# Fitting a nanobody around a leucine on an Eisenbergiella carrier domain

A leucine sat in the middle of the site, on a helix that also offered a phenylalanine and several acidic side chains, with a loop running alongside. The target was a carrier domain-containing protein from Eisenbergiella, possibly just one domain of it, and the binder was a nanobody. Every structure and outcome here was computed, and none was checked by experiment.

Target sequence: MMEKNIEKKVFNIFNKFVSGDRLDLLWNKERDSCLTSEIWGFSALDMLVLYFEIEKEFNIKAESYMVLEYGFSTVNKILRILQGGEVKG

Starting nanobody: QVQLQESGGGLVQPGGSLRLSCAASGSTFSIYALGWYRQAPGKQRELVAAILSSGSTGYADSVKGRFTISRDNAKNTVYLQMNSLKPEDTAVYYCTASERGIRRDYWGQGTQVTVSS

Predicted structure:
């Protein structure tokens, strides 16, 4: 069962990547912007660590890096997957 | 800017271990995310491990539990400890560094790892 504080847990994970004031701005305005765009600025290294942190926190498994690319490209897509999206095991 | 030099590659039998090192020179090492890519003959280059400046790590599924990435900021060095090596791990391993938001990646020359009986 998904916890009702999923968004807070994801926000806390993102705090490892973006400083607090900057994260607040991006969280309020850019949750549909691509994480690897210039707006968020995530590198491939950042994305690998992000996938790992999310899998660890929520006990979900991705079948491949490429499958996660579509589902984890924005904050809102990540939240949709975690809040009720299909999880392949 | 930073310059990267890998070492520690070689020939090893299946089930063996190797430790790769990547020494950095130039700018402040501690601000970079660091990672290891590998490329086998005829295959696309793949990211296998990453470590952020915060120390947070991530691994590709193919190496989870067998490989460990670590960093020593005092020595400007990132490491890849590779255990339980398989022939499928045979590749050239590249060290990389990136700084978030700058869109500039730095790459080493690569070190060959060969796992063969």
């Amino acid at each position: 069962m998904m916890e009702k504080n999923i968004e807070k847990k994801v926000f806390n994970i993102f705090n490892k990547f973006v400083s607090g004031d900057r994260l607040d701005l991006l969280w309020n305005k850019e949750r549909d912007s691509c994480l690897t765009s210039e707006i968020w600025g995530f590198s491939a290294l950042d994305m690998l660590v992000l996938y790992f942190e999310i899998e660890k926190e929520f006990n979900i498994k991705a079948e491949s890096y490429m499958v996660l690319e579509y589902g984890f490209s924005t904050v809102n897509k990540i939240l949709r997957i975690l809040q009720g999206g299909e999880v392949k095991g | 800017q930073v310059q990267l030099q890998e070492s520690g590659g070689g020939l090893v039998q299946p089930g063996g271990s190797l430790r790769l090192s990547c020494a950095a020179s130039g700018s402040t090492f501690s601000i970079y995310a660091l990672g290891w890519y590998r490329q086998a003959p005829g295959k696309q280059r793949e990211l296998v491990a990453a470590i952020l400046s915060s120390g947070s790590t991530g691994y590709a599924d193919s190496v989870k539990g067998r490989f460990t990435i670590s960093r020593d900021n005092a020595k400007n060095t990132v490491y890849l400890q590779m255990n339980s090596l398989k022939p499928e791990d045979t590749a050239v391993y590249y060290c990389t560094a990136s700084e978030r938001g700058i869109r500039r990646d730095y790459w080493g020359q690569g070190t060959q790892v060969t796992v063969s009986s």

Numbering runs sequentially along each chain, without an antibody scheme. In the starting model, the binder's A33, L47, A50 and T96 surrounded that leucine, target L45. Binder Y59 and K64 lay against target F52, while the CDR3 arginines R100 and R103 paired with target D46 and E38.

Each round mutated the incumbent, the leading design at that point, and was compared with it. All mutations were in the binder.

## Round 1: L34N/T57V/Y59H/R100Y

L34N/T57V/Y59H/R100Y was predicted to weaken binding greatly. Y59 had rested on target F52 and R100 had engaged target F17 and D46, whereas L34 and T57 only grazed the site. The variant could not be placed reliably, so no single mutation could be blamed, and the starting design stayed.

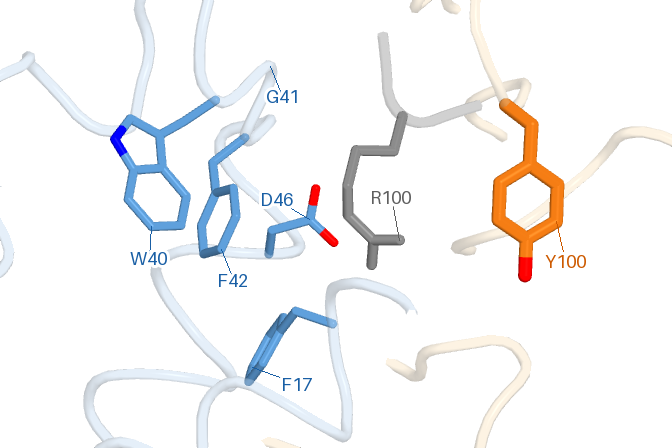
R100Y overlaid on the earlier pose near target F17, F42 and D46, with the old side chain gray, the new one orange and target residues blue. Here and below, any dashes link polar atoms that lie close in one sampled model; the discussion ignores those that don't recur across predictions.

## Round 2: S56R

With S56R, the predicted effect was strongly negative. This CDR2 serine had sat just within reach of target K16, V49 and E53. Arginine might have paired with E53, but no trustworthy complex emerged. Its bulk, or its charge beside K16, may have been the obstacle.

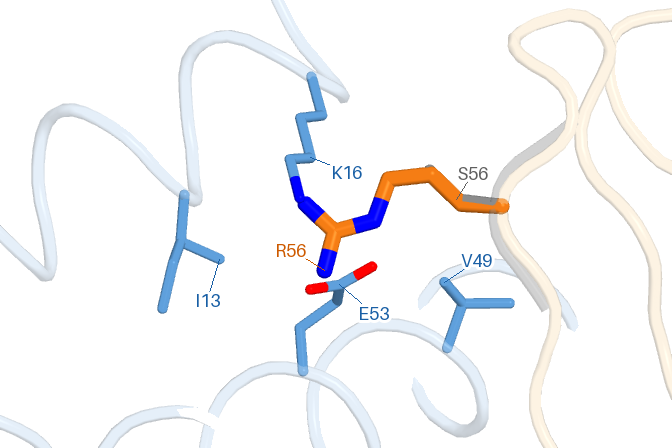
S56R superimposed on the earlier pose, with target K16, V49 and E53.

## Round 3: R100L

R100L left predicted binding about the same. The arginine had leaned on target F17, hydrogen-bonded to its backbone and formed a salt bridge with D46. Leucine gave these up and met target F42 instead, so nonpolar contact apparently compensated. The incumbent kept its place.

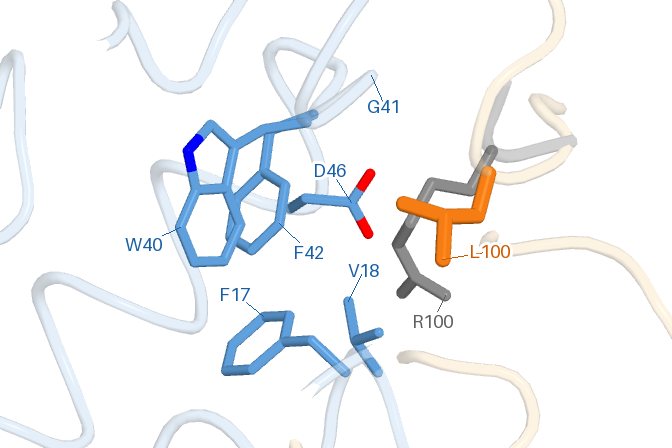
R100L with target F17, F42 and D46.

## Round 4: R103Q

The predicted effect of R103Q was neutral. Glutamine only brushed target E38, losing the arginine's salt bridge to it and a hydrogen bond to the T36 backbone. Salt bridges near solvent often add little, since water competes for both partners, which may explain the tie. R103 was retained.

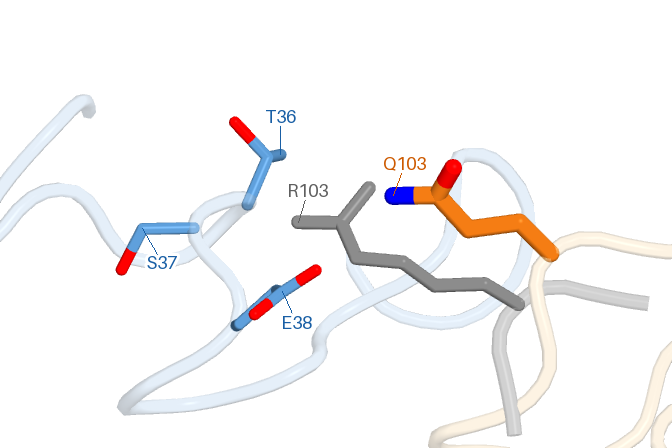
R103Q beside target T36, S37 and E38.

## Round 5: A33T/G58R/Y59R/R103Y

A33T/G58R/Y59R/R103Y was far less likely to bind, by the model. The mutations touched three areas: A33 against target L45, G58 and Y59 near F52, and R103 at E38. Adjacent arginines may have suited the hydrophobic F52 patch poorly, but without a dependable structure the effects could not be separated. The set was dropped.

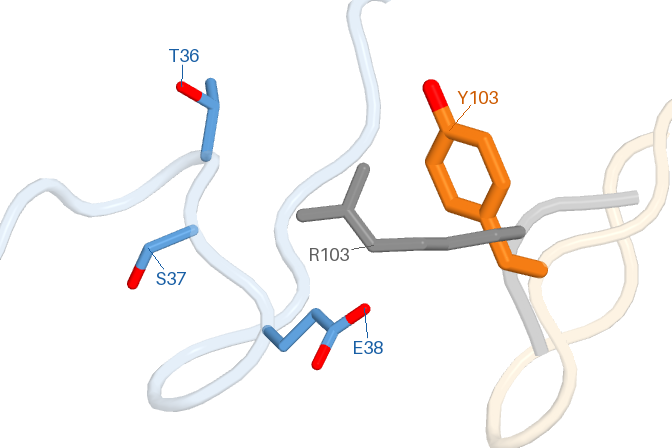
R103Y laid onto the earlier pose near target T36, S37 and E38.

## Round 6: G35I

G35I was predicted to diminish binding sharply. The CDR1 glycine had lain at the edge of contact with target L45, and the isoleucine variant found no convincing placement. A branched side chain probably took up room that L45 needed, so the glycine stayed.

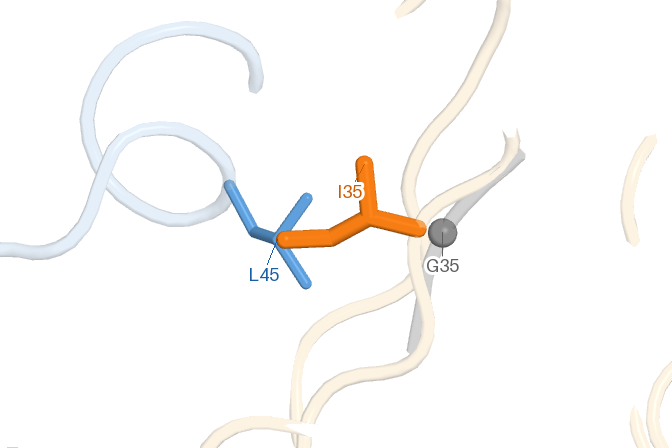
G35I overlaid on the earlier pose next to target L45.

## Round 7: L52F/T57A/S98N/R100F

For L52F/T57A/S98N/R100F, the predicted effect was heavily negative. L52 had nestled among target F17, D46 and V49, with R100 also against F17, while T57 and S98 were peripheral. The new aromatic rings might have crowded F17, though the model gave no reliable complex to test that idea. None was kept.

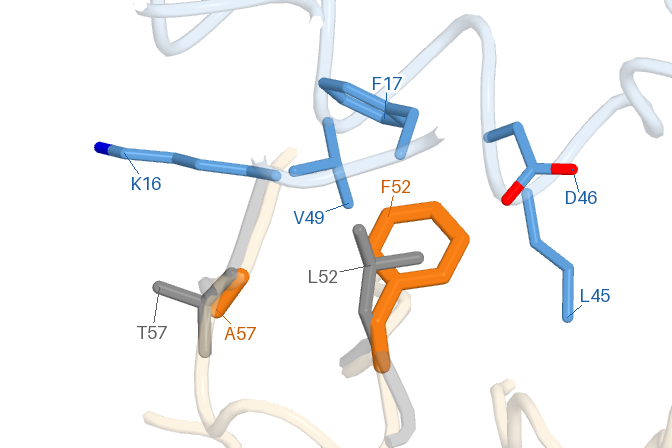
L52F and T57A placed on the earlier pose, with target F17, D46 and V49.

## Round 8: A33T

A33T alone was predicted to strengthen binding. Alanine had contacted only target L45. Threonine kept that contact, reached D46 and hydrogen-bonded to it. With both a methyl and a hydroxyl, it seemed well matched to a leucine beside an aspartate.

Elsewhere, binder L52 reached target K16, S56 gained a hydrogen bond to target E53, and binder D61 no longer sat near the like-charged target E55. This became the incumbent, suggesting that round 5's trouble lay with the accompanying mutations.

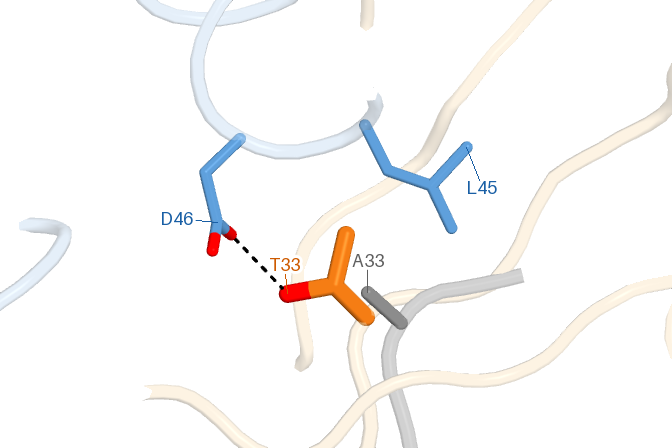
A33T with target L45 and D46.

## Round 9: L52H/G58Y

L52H/G58Y made the design much less likely to bind, by the model. L52 had fitted against target K16, F17 and V49, and G58 had skimmed L48, V49 and F52. A polar ring at the first position or a bulky one at the second could have spoiled the fit, but the placement was too uncertain to say. The A33T design stood.

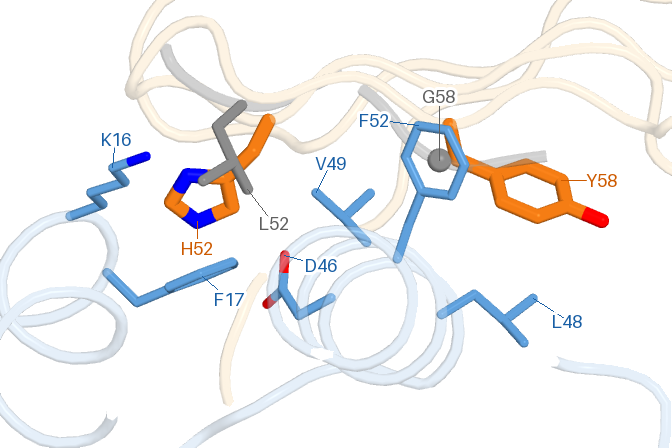
L52H and G58Y with target K16, F17, V49 and F52.

## Round 10: S54D/R100N

S54D/R100N made no appreciable difference to predicted binding. S54 had only approached target K16, whereas aspartate formed a salt bridge with it, and binder S56 also hydrogen-bonded to K16. Asparagine traded R100's salt bridge with target D46 for a hydrogen bond and gave up F17 and F42, while binder T33 lay less closely against D46. Gains and losses may have cancelled, and neither mutation was adopted.

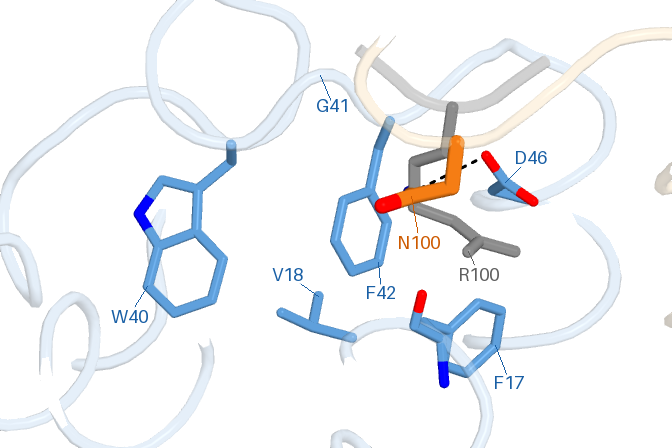
R100N near target F17, F42 and D46.

## Round 11: T33Y/S56E

T33Y/S56E was predicted to weaken binding severely. It replaced the small residues that hydrogen-bonded to target D46 and E53, and no credible complex remained. Tyrosine may have been too large beside target L45, and glutamate may have been repelled by E53. Both were discarded.

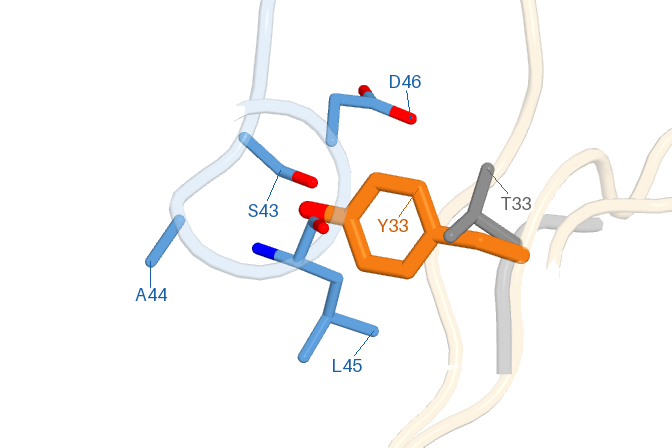
T33Y superimposed on the earlier pose by target L45 and D46.

## Round 12: G58L/Y59A

The predicted effect of G58L/Y59A was negative by a wide margin. Leucine filled in against target V49 and F52, but alanine lost the tyrosine's hold on F52, and the binder shifted.

Binder L47 exchanged target A44 for F52, S56 lost its hydrogen bond to E53 while meeting K16, S98 reached L45, and T33 loosened against D46. The added contacts apparently could not make up for the disturbance, so the incumbent remained.

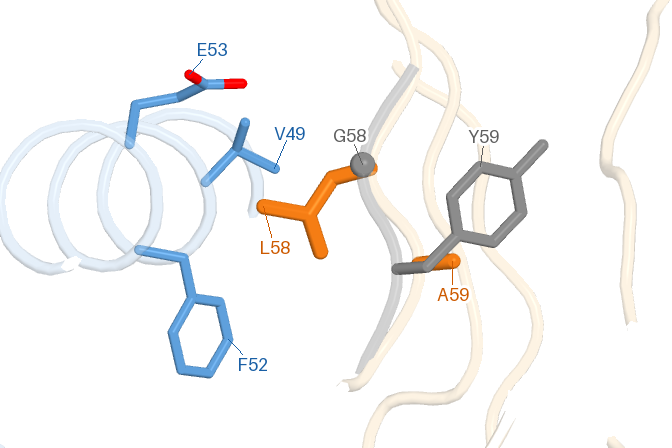
G58L and Y59A with target V49, F52 and E53, the old binder laid onto the new pose.

## Round 13: T33W

T33W was predicted to diminish binding drastically and was set aside. The threonine's snug, hydrogen-bonded fit at target L45 and D46 gave way to a complex the model could not resolve. This lone mutation pointed to a size limit at position 33, consistent with round 11.

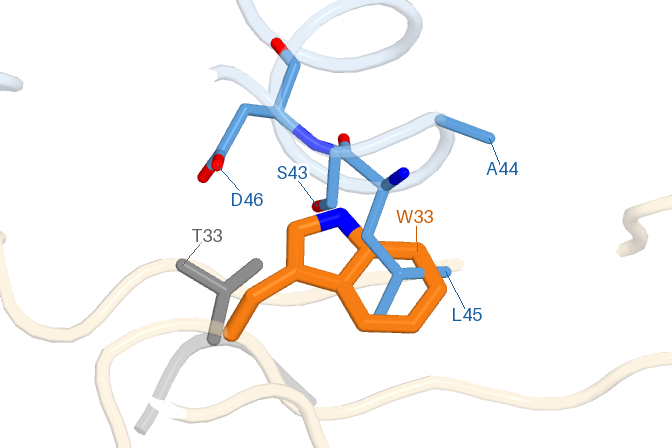
T33W overlaid on the earlier pose beside target L45 and D46.

## Round 14: L34Q/L52R/T57S/G58S

By the model, L34Q/L52R/T57S/G58S was far less likely to bind. Of these positions, only L52 had made substantial contact, with target K16, F17 and V49. Arginine would bring positive charge beside a lysine and hydrophobic groups, and glutamine at 34 might unsettle the nanobody's core. No firm pose distinguished these explanations, and the incumbent held.

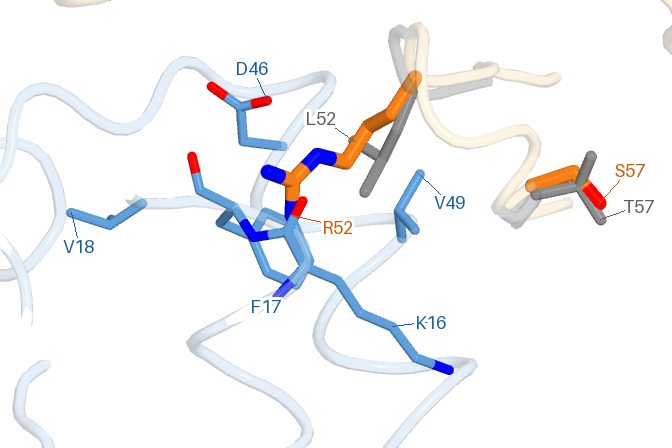
L52R and T57S laid onto the earlier pose near target K16, F17 and V49.

## Round 15: R100L

R100L, now in the A33T background, again left predicted binding essentially unchanged. Leucine lay against target V18 and F42, surrendering the arginine's interactions with F17 and D46. This corner seemed to accept either polar bonding or nonpolar contact, and R100 stayed.

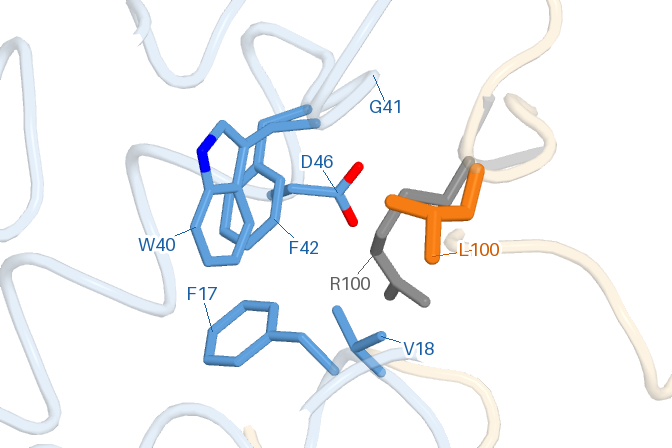
R100L with target F17, V18, F42 and D46.

## Round 16: T57Y/G101A

T57Y/G101A was predicted to boost binding. Threonine had hardly reached target V49 and F52, whereas tyrosine settled against F52 alongside binder Y59. In CDR3, G101's backbone hydrogen bond to target G41 disappeared and alanine made no lasting contact, but binder R103 gained contact with target S37 and G41.

Extra aromatic cover on F52 was a plausible reason, although neither mutation was tested alone. Both entered the incumbent.

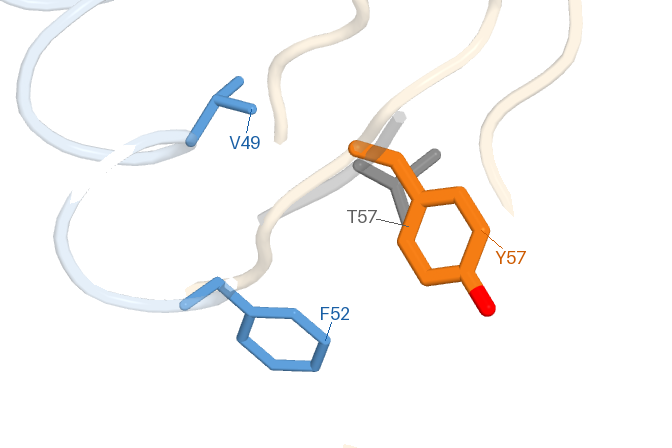
T57Y next to target V49 and F52.

## Round 17: L52I/S56A/S98N/D105S

With L52I/S56A/S98N/D105S, the predicted effect was positive. Isoleucine preserved leucine's contacts with target K16, F17 and V49. A56 and N98 rested against target E53 and S43, respectively, where the serines had made hydrogen bonds. D105 had grazed S43, and its replacement had no steady partner.

Binder S54 and T96 gained contact with target K16 and L45, while R103 lost S37. A closer overall fit may have helped, but the contacts did not single out a cause. All four were carried forward.

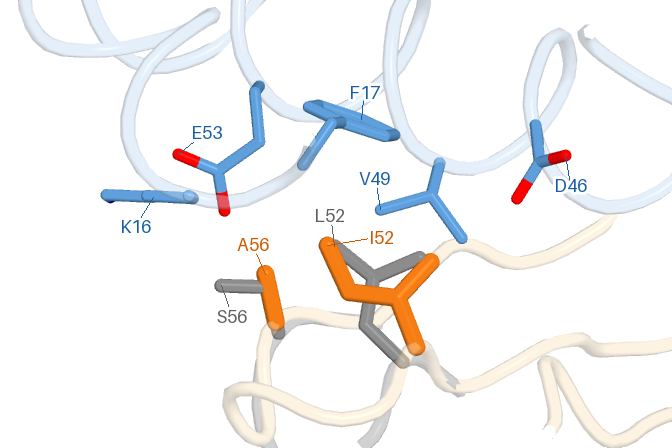
L52I and S56A with target K16, F17, V49 and E53.

## The final design

The best design overall combined A33T/L52I/S56A/T57Y/S98N/G101A/D105S. It was far more likely to bind than the starting nanobody, by the model, and its interface was predicted with confidence.

Final sequence: QVQLQESGGGLVQPGGSLRLSCAASGSTFSIYTLGWYRQAPGKQRELVAAIISSGAYGYADSVKGRFTISRDNAKNTVYLQMNSLKPEDTAVYYCTANERAIRRSYWGQGTQVTVSS

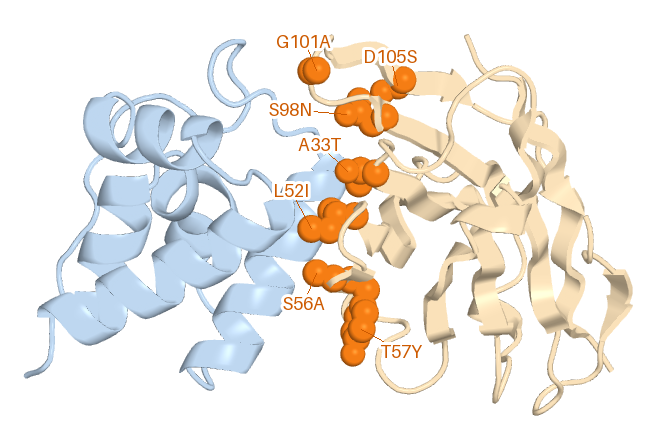
The whole final complex, with the target pale blue, the binder pale orange and side chains that differ from the start as orange spheres.

## What this target wants

The predictions favored a close-fitting cradle for target L45, formed by binder T33, Y37, L47, A50 and T96. Threonine at 33, which also hydrogen-bonded to target D46, was the only gain traced to a single mutation. Large aromatics there and isoleucine at 35 were disfavored.

In CDR2, the model favored leucine or isoleucine at 52 against target K16, F17 and V49, and serine or alanine at 56 beside E53. Arginine at 56 fared badly even alone. Target F52 appeared to suit aromatic partners, with binder Y57 and Y59 against it and K64 also pairing with target E55. Every variant that replaced G58 or Y59, or put a ring or charge at 52, did much worse, though always with other mutations present.

CDR3 looked more forgiving: leucine at 100 or glutamine at 103 gave up a salt bridge at little predicted cost. Overall, the predictions favored compact side chains around target L45 and aromatic cover over F52, without crowding the positions between them.